# A nanobody against DhaM

The target was DhaM, the phosphoryl donor subunit of dihydroxyacetone kinase from Macrococcus armenti.

Target sequence: MEILIVSHSEDVAKGTKVLLEQMAKDVVVKTTGGINGEIGTSIDDIIEMFDSVEGEAICFYDIGSSKMNIEMALEMNDYSNIHIAHYPVLEGAFLASVESILGKNTDEIFESLAQNFKEKIK

Starting nanobody, numbered sequentially: QVQLQESGGGLVQAGGSLRLSCVASGRGANGKHAVWFRQAPGKERKFVAAILGSLILYAESVKGRFTISRDNAKNTVHLQMNSLKPEDTAVYYCHSVDLSEVKEYWGKGTQVTVSS

This is the structural model for those sequences.
Amino acid sequence: MEILIVSHSEDVAKGTKVLLEQMAKDVVVKTTGGINGEIGTSIDDIIEMFDSVEGEAICFYDIGSSKMNIEMALEMNDYSNIHIAHYPVLEGAFLASVESILGKNTDEIFESLAQNFKEKIK
Amino acid sequence: QVQLQESGGGLVQAGGSLRLSCVASGRGANGKHAVWFRQAPGKERKFVAAILGSLILYAESVKGRFTISRDNAKNTVHLQMNSLKPEDTAVYYCHSVDLSEVKEYWGKGTQVTVSS
């Protein structure tokens, strides 16, 4: 199970990754965000990250423009193994990482996310 | 720089209770996000409990026995540990991450020893 973080801020993406890596030596966290040190997201960087995924992944994002670029990437290729989570980035990715360590599958993790958080509005 | 200081550890009989505190100080310090880890001798560091915004999460081994809470006015996070068992013996660490600077902070740890 891989955890993917797409943020318009490079620092938010990397800071979240640092926290998650303390949780599990076996959880794989990949991040993308920022454009040359400034705010933004790159659809090419998202595609590169999605192409690097081995197996199943859960992808978190921070804001609507990040979501839009993710949706565009999903339209360009078949990423049926990448599951988009509409939940808070830090809190949601932390919960998903803990449950991944416990051996829960994607469906079980999404049930836990729904029980703990209100889904982001589209 | 944020500085974290744990307190409240000690020696206690099985079935007893301890309350750990983690005080955050320094520029940019806040108590909104904190994670407790523990490390037993010869073992890797393991997650115990977290408070992240409104999320409260516990490791399965401590659920129902430990309670994490926050005092925002004092930038302090507490871990109330009840019904302690010998397997809870460890050094307990407070951990925080500053997302704006990608900087992590650890306390020095506090020893908890539970005798049978």
């Amino acid at each position: 199970m891989e955890i993917l973080i797409v943020s318009h801020s490079e620092d938010v993406a990397k800071g979240t990754k640092v926290l998650l890596e303390q949780m599990a030596k076996d959880v794989v966290v990949k991040t993308t965000g920022g454009i040359n040190g400034e705010i933004g997201t790159s659809i090419d960087d998202i595609i590169e990250m999605f192409d690097s995924v081995e197996g199943e992944a859960i992808c978190f994002y921070d804001i609507g423009s990040s979501k839009m670029n993710i949706e565009m990437a999903l339209e360009m290729n078949d990423y049926s193994n990448i599951h988009i989570a509409h939940y808070p980035v830090l809190e949601g990715a932390f919960l998903a990482s803990v449950e991944s360590i416990l051996g829960k599958n994607t469906d079980e993790i999404f049930e836990s996310l729904a029980q703990n958080f209100k889904e982001k509005i589209k | 720089q944020v500085q974290l200081q744990e307190s409240g550890g000690g020696l206690v009989q099985a079935g007893g209770s301890l309350r750990l505190s983690c005080v955050a100080s320094g520029r940019g310090a806040n108590g909104k996000h904190a994670v407790w880890f523990r490390q037993a001798p010869g073992k890797e560091r393991k997650f115990v409990a977290a408070i992240l915004g409104s999320l409260i999460l516990y490791a399965e081994s401590v659920k129902g026995r430990f309670t994490i809470s926050r005092d925002n006015a004092k930038n302090t996070v507490h871990l109330q540990m009840n019904s302690l068992k010998p397997e809870d013996t460890a050094v307990y660490y407070c951990h925080s991450v500053d997302l704006s600077e990608v900087k992590e902070y650890w306390g020095k740890g506090t020893q908890v020893t539970v005798s049978s």

Every structure and binding outcome here came from computation, and nothing was measured.

## CDR2 and the middle of CDR3

The first design combined L55F in CDR2 with S100L and E101K in CDR3. The binder's L55 had rested against target E91 and F117, while S100 grazed target D11 and E101 had no stable partner. With these mutations, the nanobody was predicted to grip far more tightly than the starting sequence. F55 kept both contacts and added target N116, L100 brushed target D11 and V12, and K101 stayed free. The binder's L52 also picked up target E91. The broader aromatic surface may have helped, though no single mutation could be credited. This design became the parent sequence.

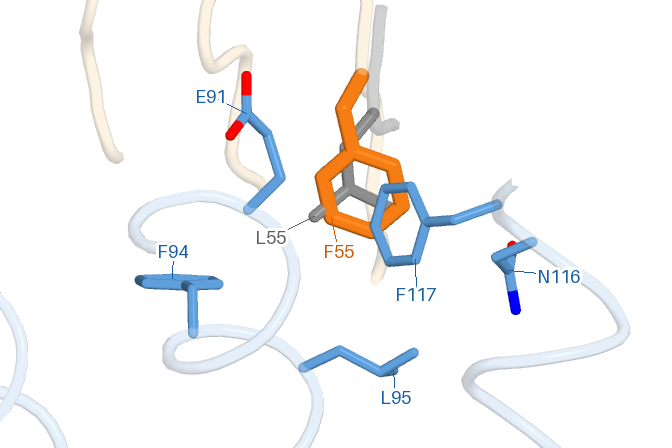
L55F is shown with the old side chain in gray, the new one in orange, and target residues including E91, N116 and F117 in blue. In every panel, a dashed line is a polar contact in that particular model; only those that persist from model to model count as bonds in the text.

Next came H95Y, V97T and L99E, all in CDR3. H95 had touched target Q22, V97 had covered target G15 and L19, and L99 had lain against target G15 and L90. Predicted affinity worsened sharply. The nanobody adopted a different pose, with Y95 on target I101, T97 skimming target Q22, M23 and K25, and E99 without a lasting contact. Making two hydrophobic side chains polar plausibly undermined the original fit.

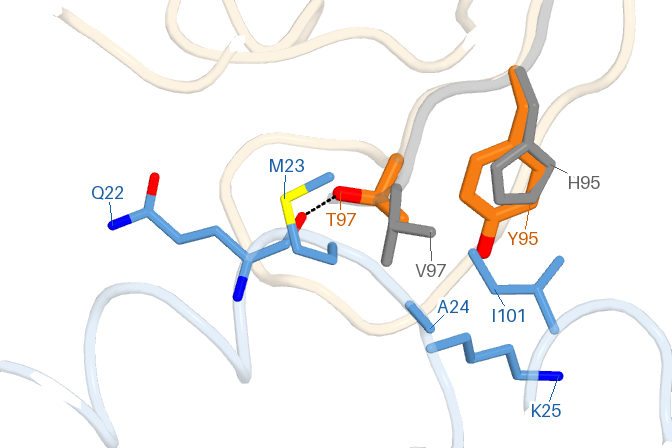
H95Y and V97T appear near target Q22, M23, K25 and I101, with the old binder laid onto the new pose.

Another design paired L52I with L100R. The binder's L52 had nestled among target L90, E91 and F94, whereas L100 only brushed target D11 and V12. Modelled binding was greatly reduced, and no reliable pose emerged. Isoleucine branches closer to the backbone than leucine and may have fitted poorly, but the new charge at 100 could also have been responsible.

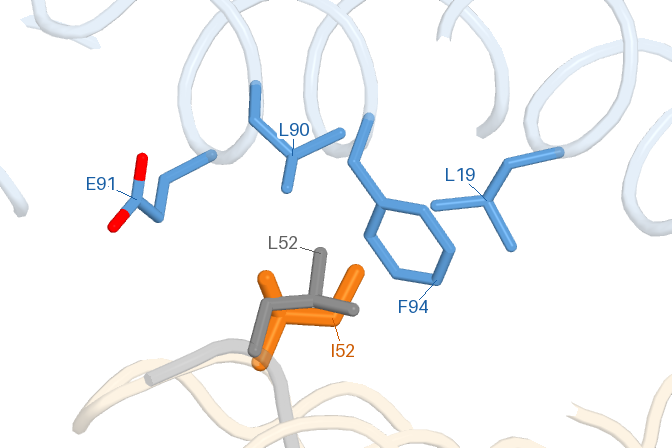
L52I is shown with target L19, L90, E91 and F94.

L57W and L99P then replaced two binder leucines, one lying on target F94, L95 and V98, the other on target G15 and L90. Versus the parent sequence, this variant was predicted to be much the weaker binder. It could not be placed with confidence. Tryptophan may have been too bulky, or proline may have distorted CDR3 by restricting its backbone.

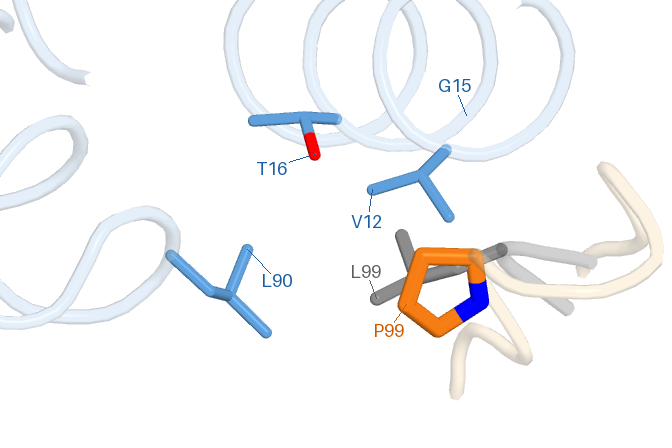
L99P is shown with target V12, G15, T16 and L90.

## Contacts around target G15 and F117

The following design made L99F and V102A. L99 had sat on target G15 and L90, and V102 on target D11, K14 and G15. Once both were in place, the expected grip was looser than that of the parent sequence. F99 kept the leucine's contacts and reached target T16, while A102 lost target G15. Glycine leaves an exposed patch on a helix that a partner's side chain can cover, so shortening valine may have cost useful packing. The ring's effect could not be separated from this.

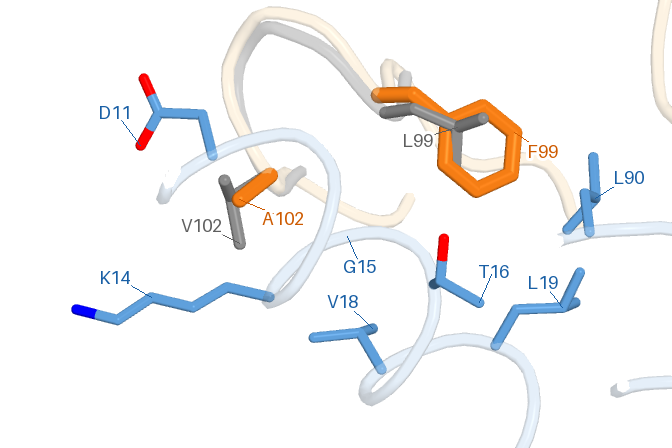
L99F and V102A are shown with target D11, K14, G15, T16 and L90.

F55A and L100N altered two positions from the first design. F55 had spanned target E91, N116 and F117, and L100 had lightly touched target D11 and V12. Computed affinity fell steeply, leaving no trustworthy pose. Both mutations removed hydrophobic surface. Losing the ring seemed the likelier cause, given its fuller contact, but it was not tested alone.

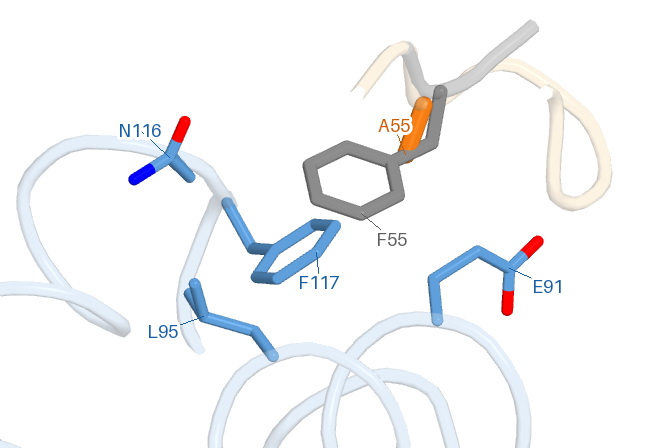
F55A is shown near target E91, N116 and F117, with the variant laid onto the earlier pose.

L99N was made by itself, changing the leucine that covered target G15 and L90. Predicted binding after this mutation was far weaker, and the complex had no dependable arrangement. Asparagine is close to leucine in size but ends in a polar amide. Burying that group without hydrogen-bond partners is costly, which suggested that this spot favored nonpolar packing.

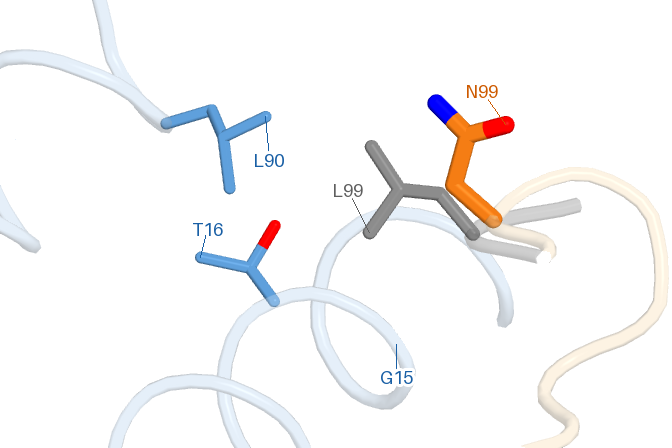
L99N is shown near target G15, T16 and L90, with the variant laid onto the earlier pose.

L99I was also made alone, at the same contact with target G15 and L90. Compared with the parent sequence, this variant was predicted to be the stronger binder. I99 retained both partners and added target V12. Since the two residues are isomers, the gain probably came from shape, with the earlier branch bringing carbon against a neighboring hydrophobic side chain. This design became the parent sequence.

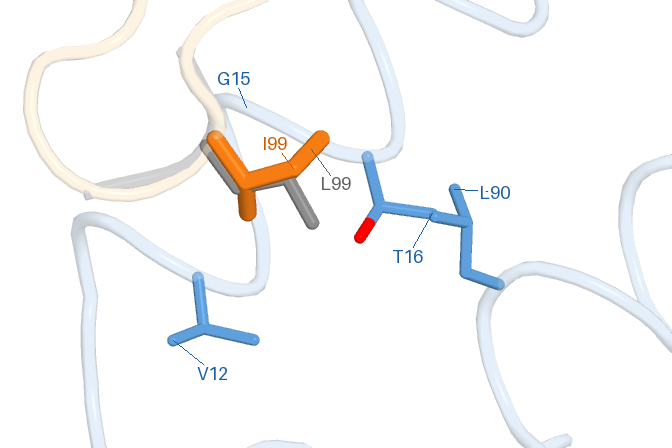
L99I is shown with target V12, G15, T16 and L90.

V97F and V102H introduced two rings into CDR3. V97 had been touching target L19, and V102 target D11, K14 and G15. With both mutations, the binder was expected to hold on far more loosely. F97 still met target L19. H102 hydrogen-bonded to the side chain and backbone of target D11 and kept K14, but left G15. Elsewhere, the binder's V35 lost target F94 and its H95 lost target Q22. The rings may have pushed the surfaces apart, at a cost the new hydrogen bonds did not repay.

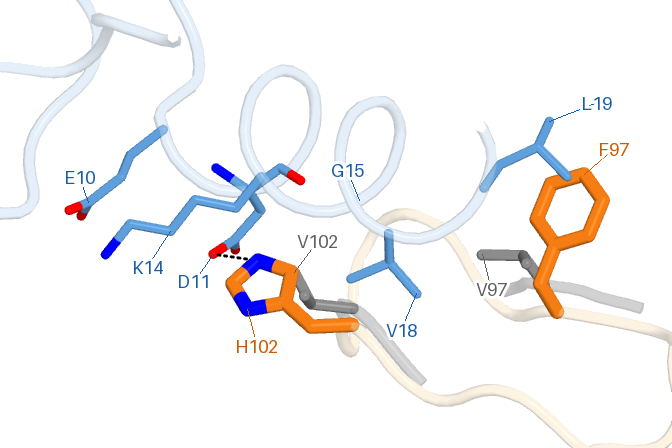
V97F and V102H are shown with target D11, K14, G15, V18 and L19.

I99R replaced the isoleucine lying among target V12, G15 and L90. Predicted affinity worsened. R99 packed against target G15, T16 and L90 and hydrogen-bonded to T16, but gave up V12. The binder's F55 gained target L95, while its L52 lost target L19. Arginine's carbon stem and a partner for its polar tip may explain why it kept a pose where asparagine had not, although it still fell short of isoleucine.

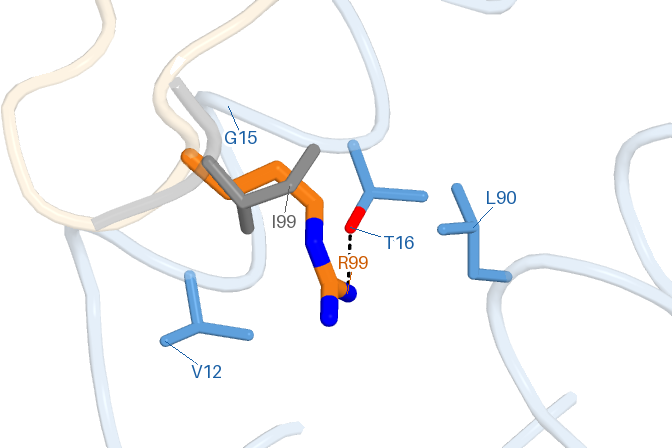
I99R is shown with target V12, G15, T16 and L90.

I99Y changed that same contact with target V12, G15 and L90. Modelled binding dropped markedly. Like phenylalanine and arginine, tyrosine reached target T16 and missed V12. The binder's V102 also came off target G15, while V97 gained it. A large, rigid ring probably disturbed the way neighboring CDR3 residues shared this small patch.

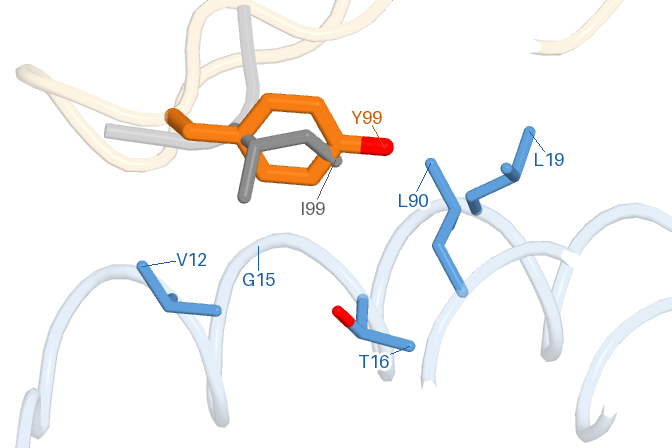
I99Y is shown with target V12, G15, T16, L19 and L90.

## The edges of CDR3 and the core contacts of CDR2

The next design combined I99L with E104T. I99 had touched target V12, G15 and L90, while E104 lay against target V18 and hydrogen-bonded to target Q22. Against the parent sequence, this variant was predicted to bind far more weakly. L99 lost V12, and T104 kept V18 without the hydrogen bond. Leucine had already ranked below isoleucine, so the reversal probably explained part of the drop, and threonine may have added to it.

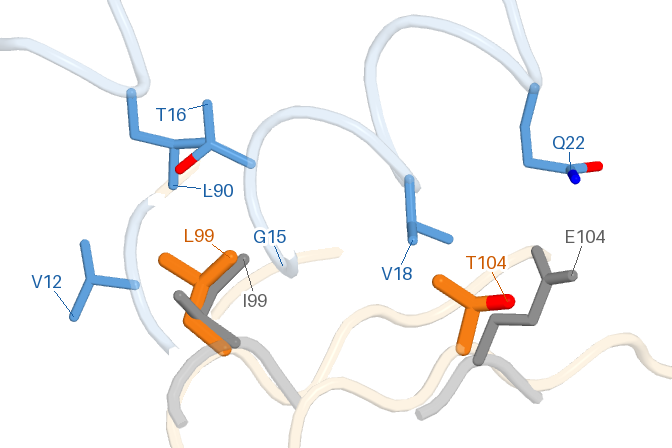
I99L and E104T are shown with target V12, G15, V18, Q22 and L90.

L52T, L100F and E104D followed together. L52 had been packed against target L19, E91 and F94, L100 had grazed target D11 and V12, and E104 had engaged target V18 and Q22. After these mutations, the computed grip was far looser, with no convincing pose. A small polar threonine seemed poorly suited to the largely hydrophobic surroundings of position 52, though the other two mutations could not be excluded.

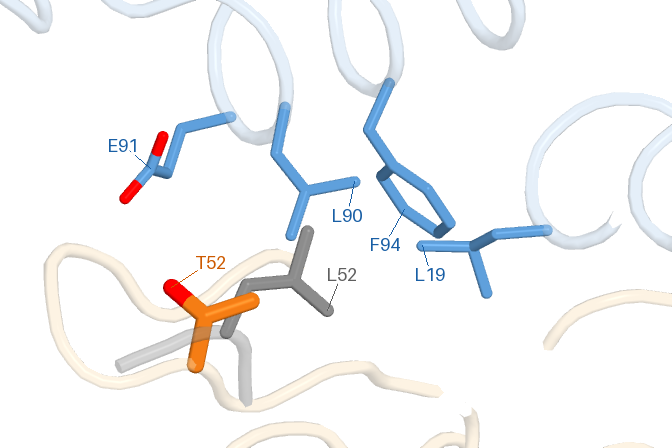
L52T is shown near target L19, L90, E91 and F94, with the variant laid onto the earlier pose.

Another design paired V97I with E104D. V97 had contacted target L19, and E104 had packed on target V18 while hydrogen-bonding to Q22. Predicted affinity improved. With one more carbon, I97 covered both target V18 and L19, and the shorter D104 kept V18 but lost the hydrogen bond. That bond was evidently dispensable here, so its loss alone was unlikely to explain the threonine design. Fuller packing at 97 was a plausible source of the gain, although neither mutation was isolated. Both were carried into the new parent sequence.

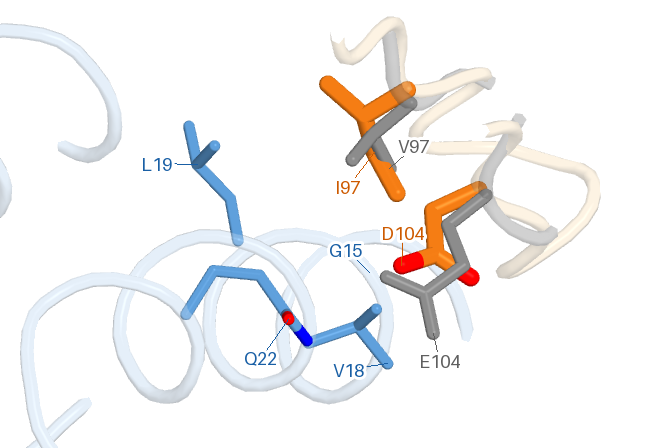
V97I and E104D are shown with target G15, V18, L19 and Q22.

G53S changed a CDR2 glycine that had no persistent contact with the target. Predicted binding was greatly reduced, and no pose could be assigned with confidence. The contacts did not explain this. Glycine can adopt backbone angles that are difficult for other residues, so it may have let the loop position L52 and F55.

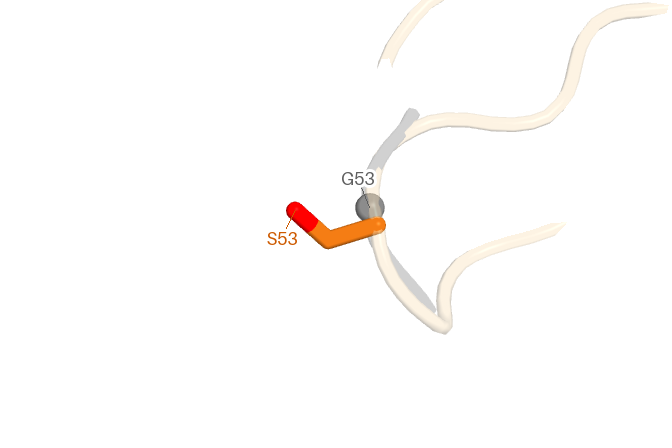
G53S is shown with the variant laid onto the earlier pose and no target residue close enough to draw.

A50M, H95T and V102H were made together. A50 had sat against target F94, H95 against target Q22, and V102 against target D11, K14 and G15. Relative to the parent sequence, this variant was expected to be a much weaker binder, and it lacked a reliable pose. Methionine may have crowded F94, threonine may have fallen short of Q22, or histidine may again have fitted poorly near G15.

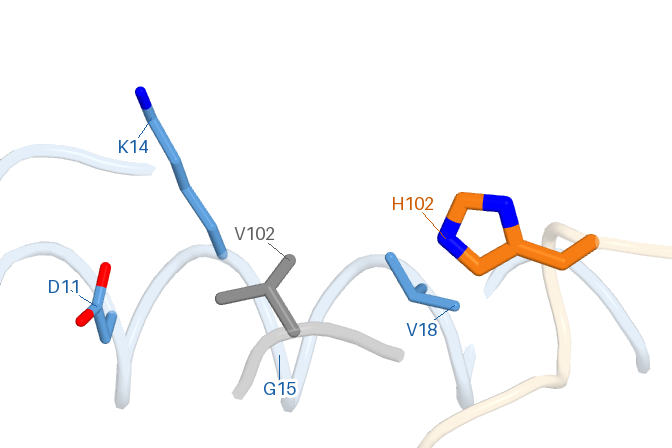
V102H is shown near target D11, K14, G15 and V18, with the variant laid onto the earlier pose.

## The whole interface

The best design carried L55F, V97I, L99I, S100L, E101K and E104D. It had a confidently modelled interface and was predicted to bind far better than the starting nanobody.

Final sequence: QVQLQESGGGLVQAGGSLRLSCVASGRGANGKHAVWFRQAPGKERKFVAAILGSFILYAESVKGRFTISRDNAKNTVHLQMNSLKPEDTAVYYCHSIDILKVKDYWGKGTQVTVSS

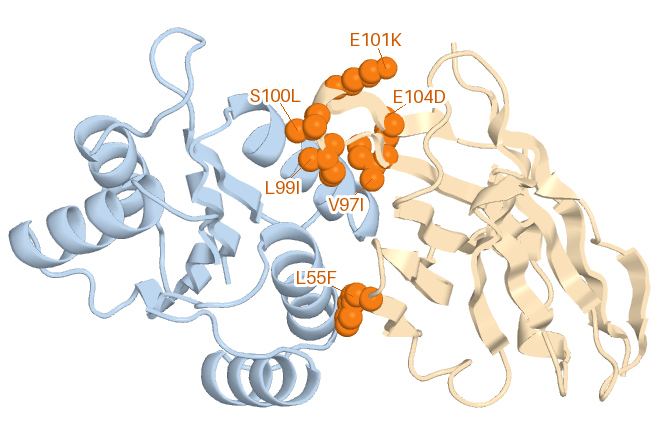
The final complex is shown with the target in pale blue, the binder in pale orange, and side chains that differ from the start as orange spheres.

The predictions favored close hydrophobic packing against a mostly helical surface. Target F94 was surrounded by the binder's V35, F47, A50, L52 and L57, while an aromatic F55 extended the contact to target N116 and F117. The binder's F37, H95 and W106 met target Q22, and its H33 met target L90.

In CDR3, the predictions favored compact, branched, nonpolar side chains: I97 on target V18 and L19, I99 among target V12, G15 and L90, and V102 over target D11, K14 and G15. Aspartate was acceptable at binder position 104 without a bond to target Q22. The clearest things to avoid, supported by single mutations, were polar, charged or bulky residues at binder position 99 and replacing the binder's G53 with serine. Combined mutations also argued, less directly, against altering L52, shrinking F55 or putting rings at 97 and 102. New hydrogen bonds did not make up for lost packing in either design that gained them.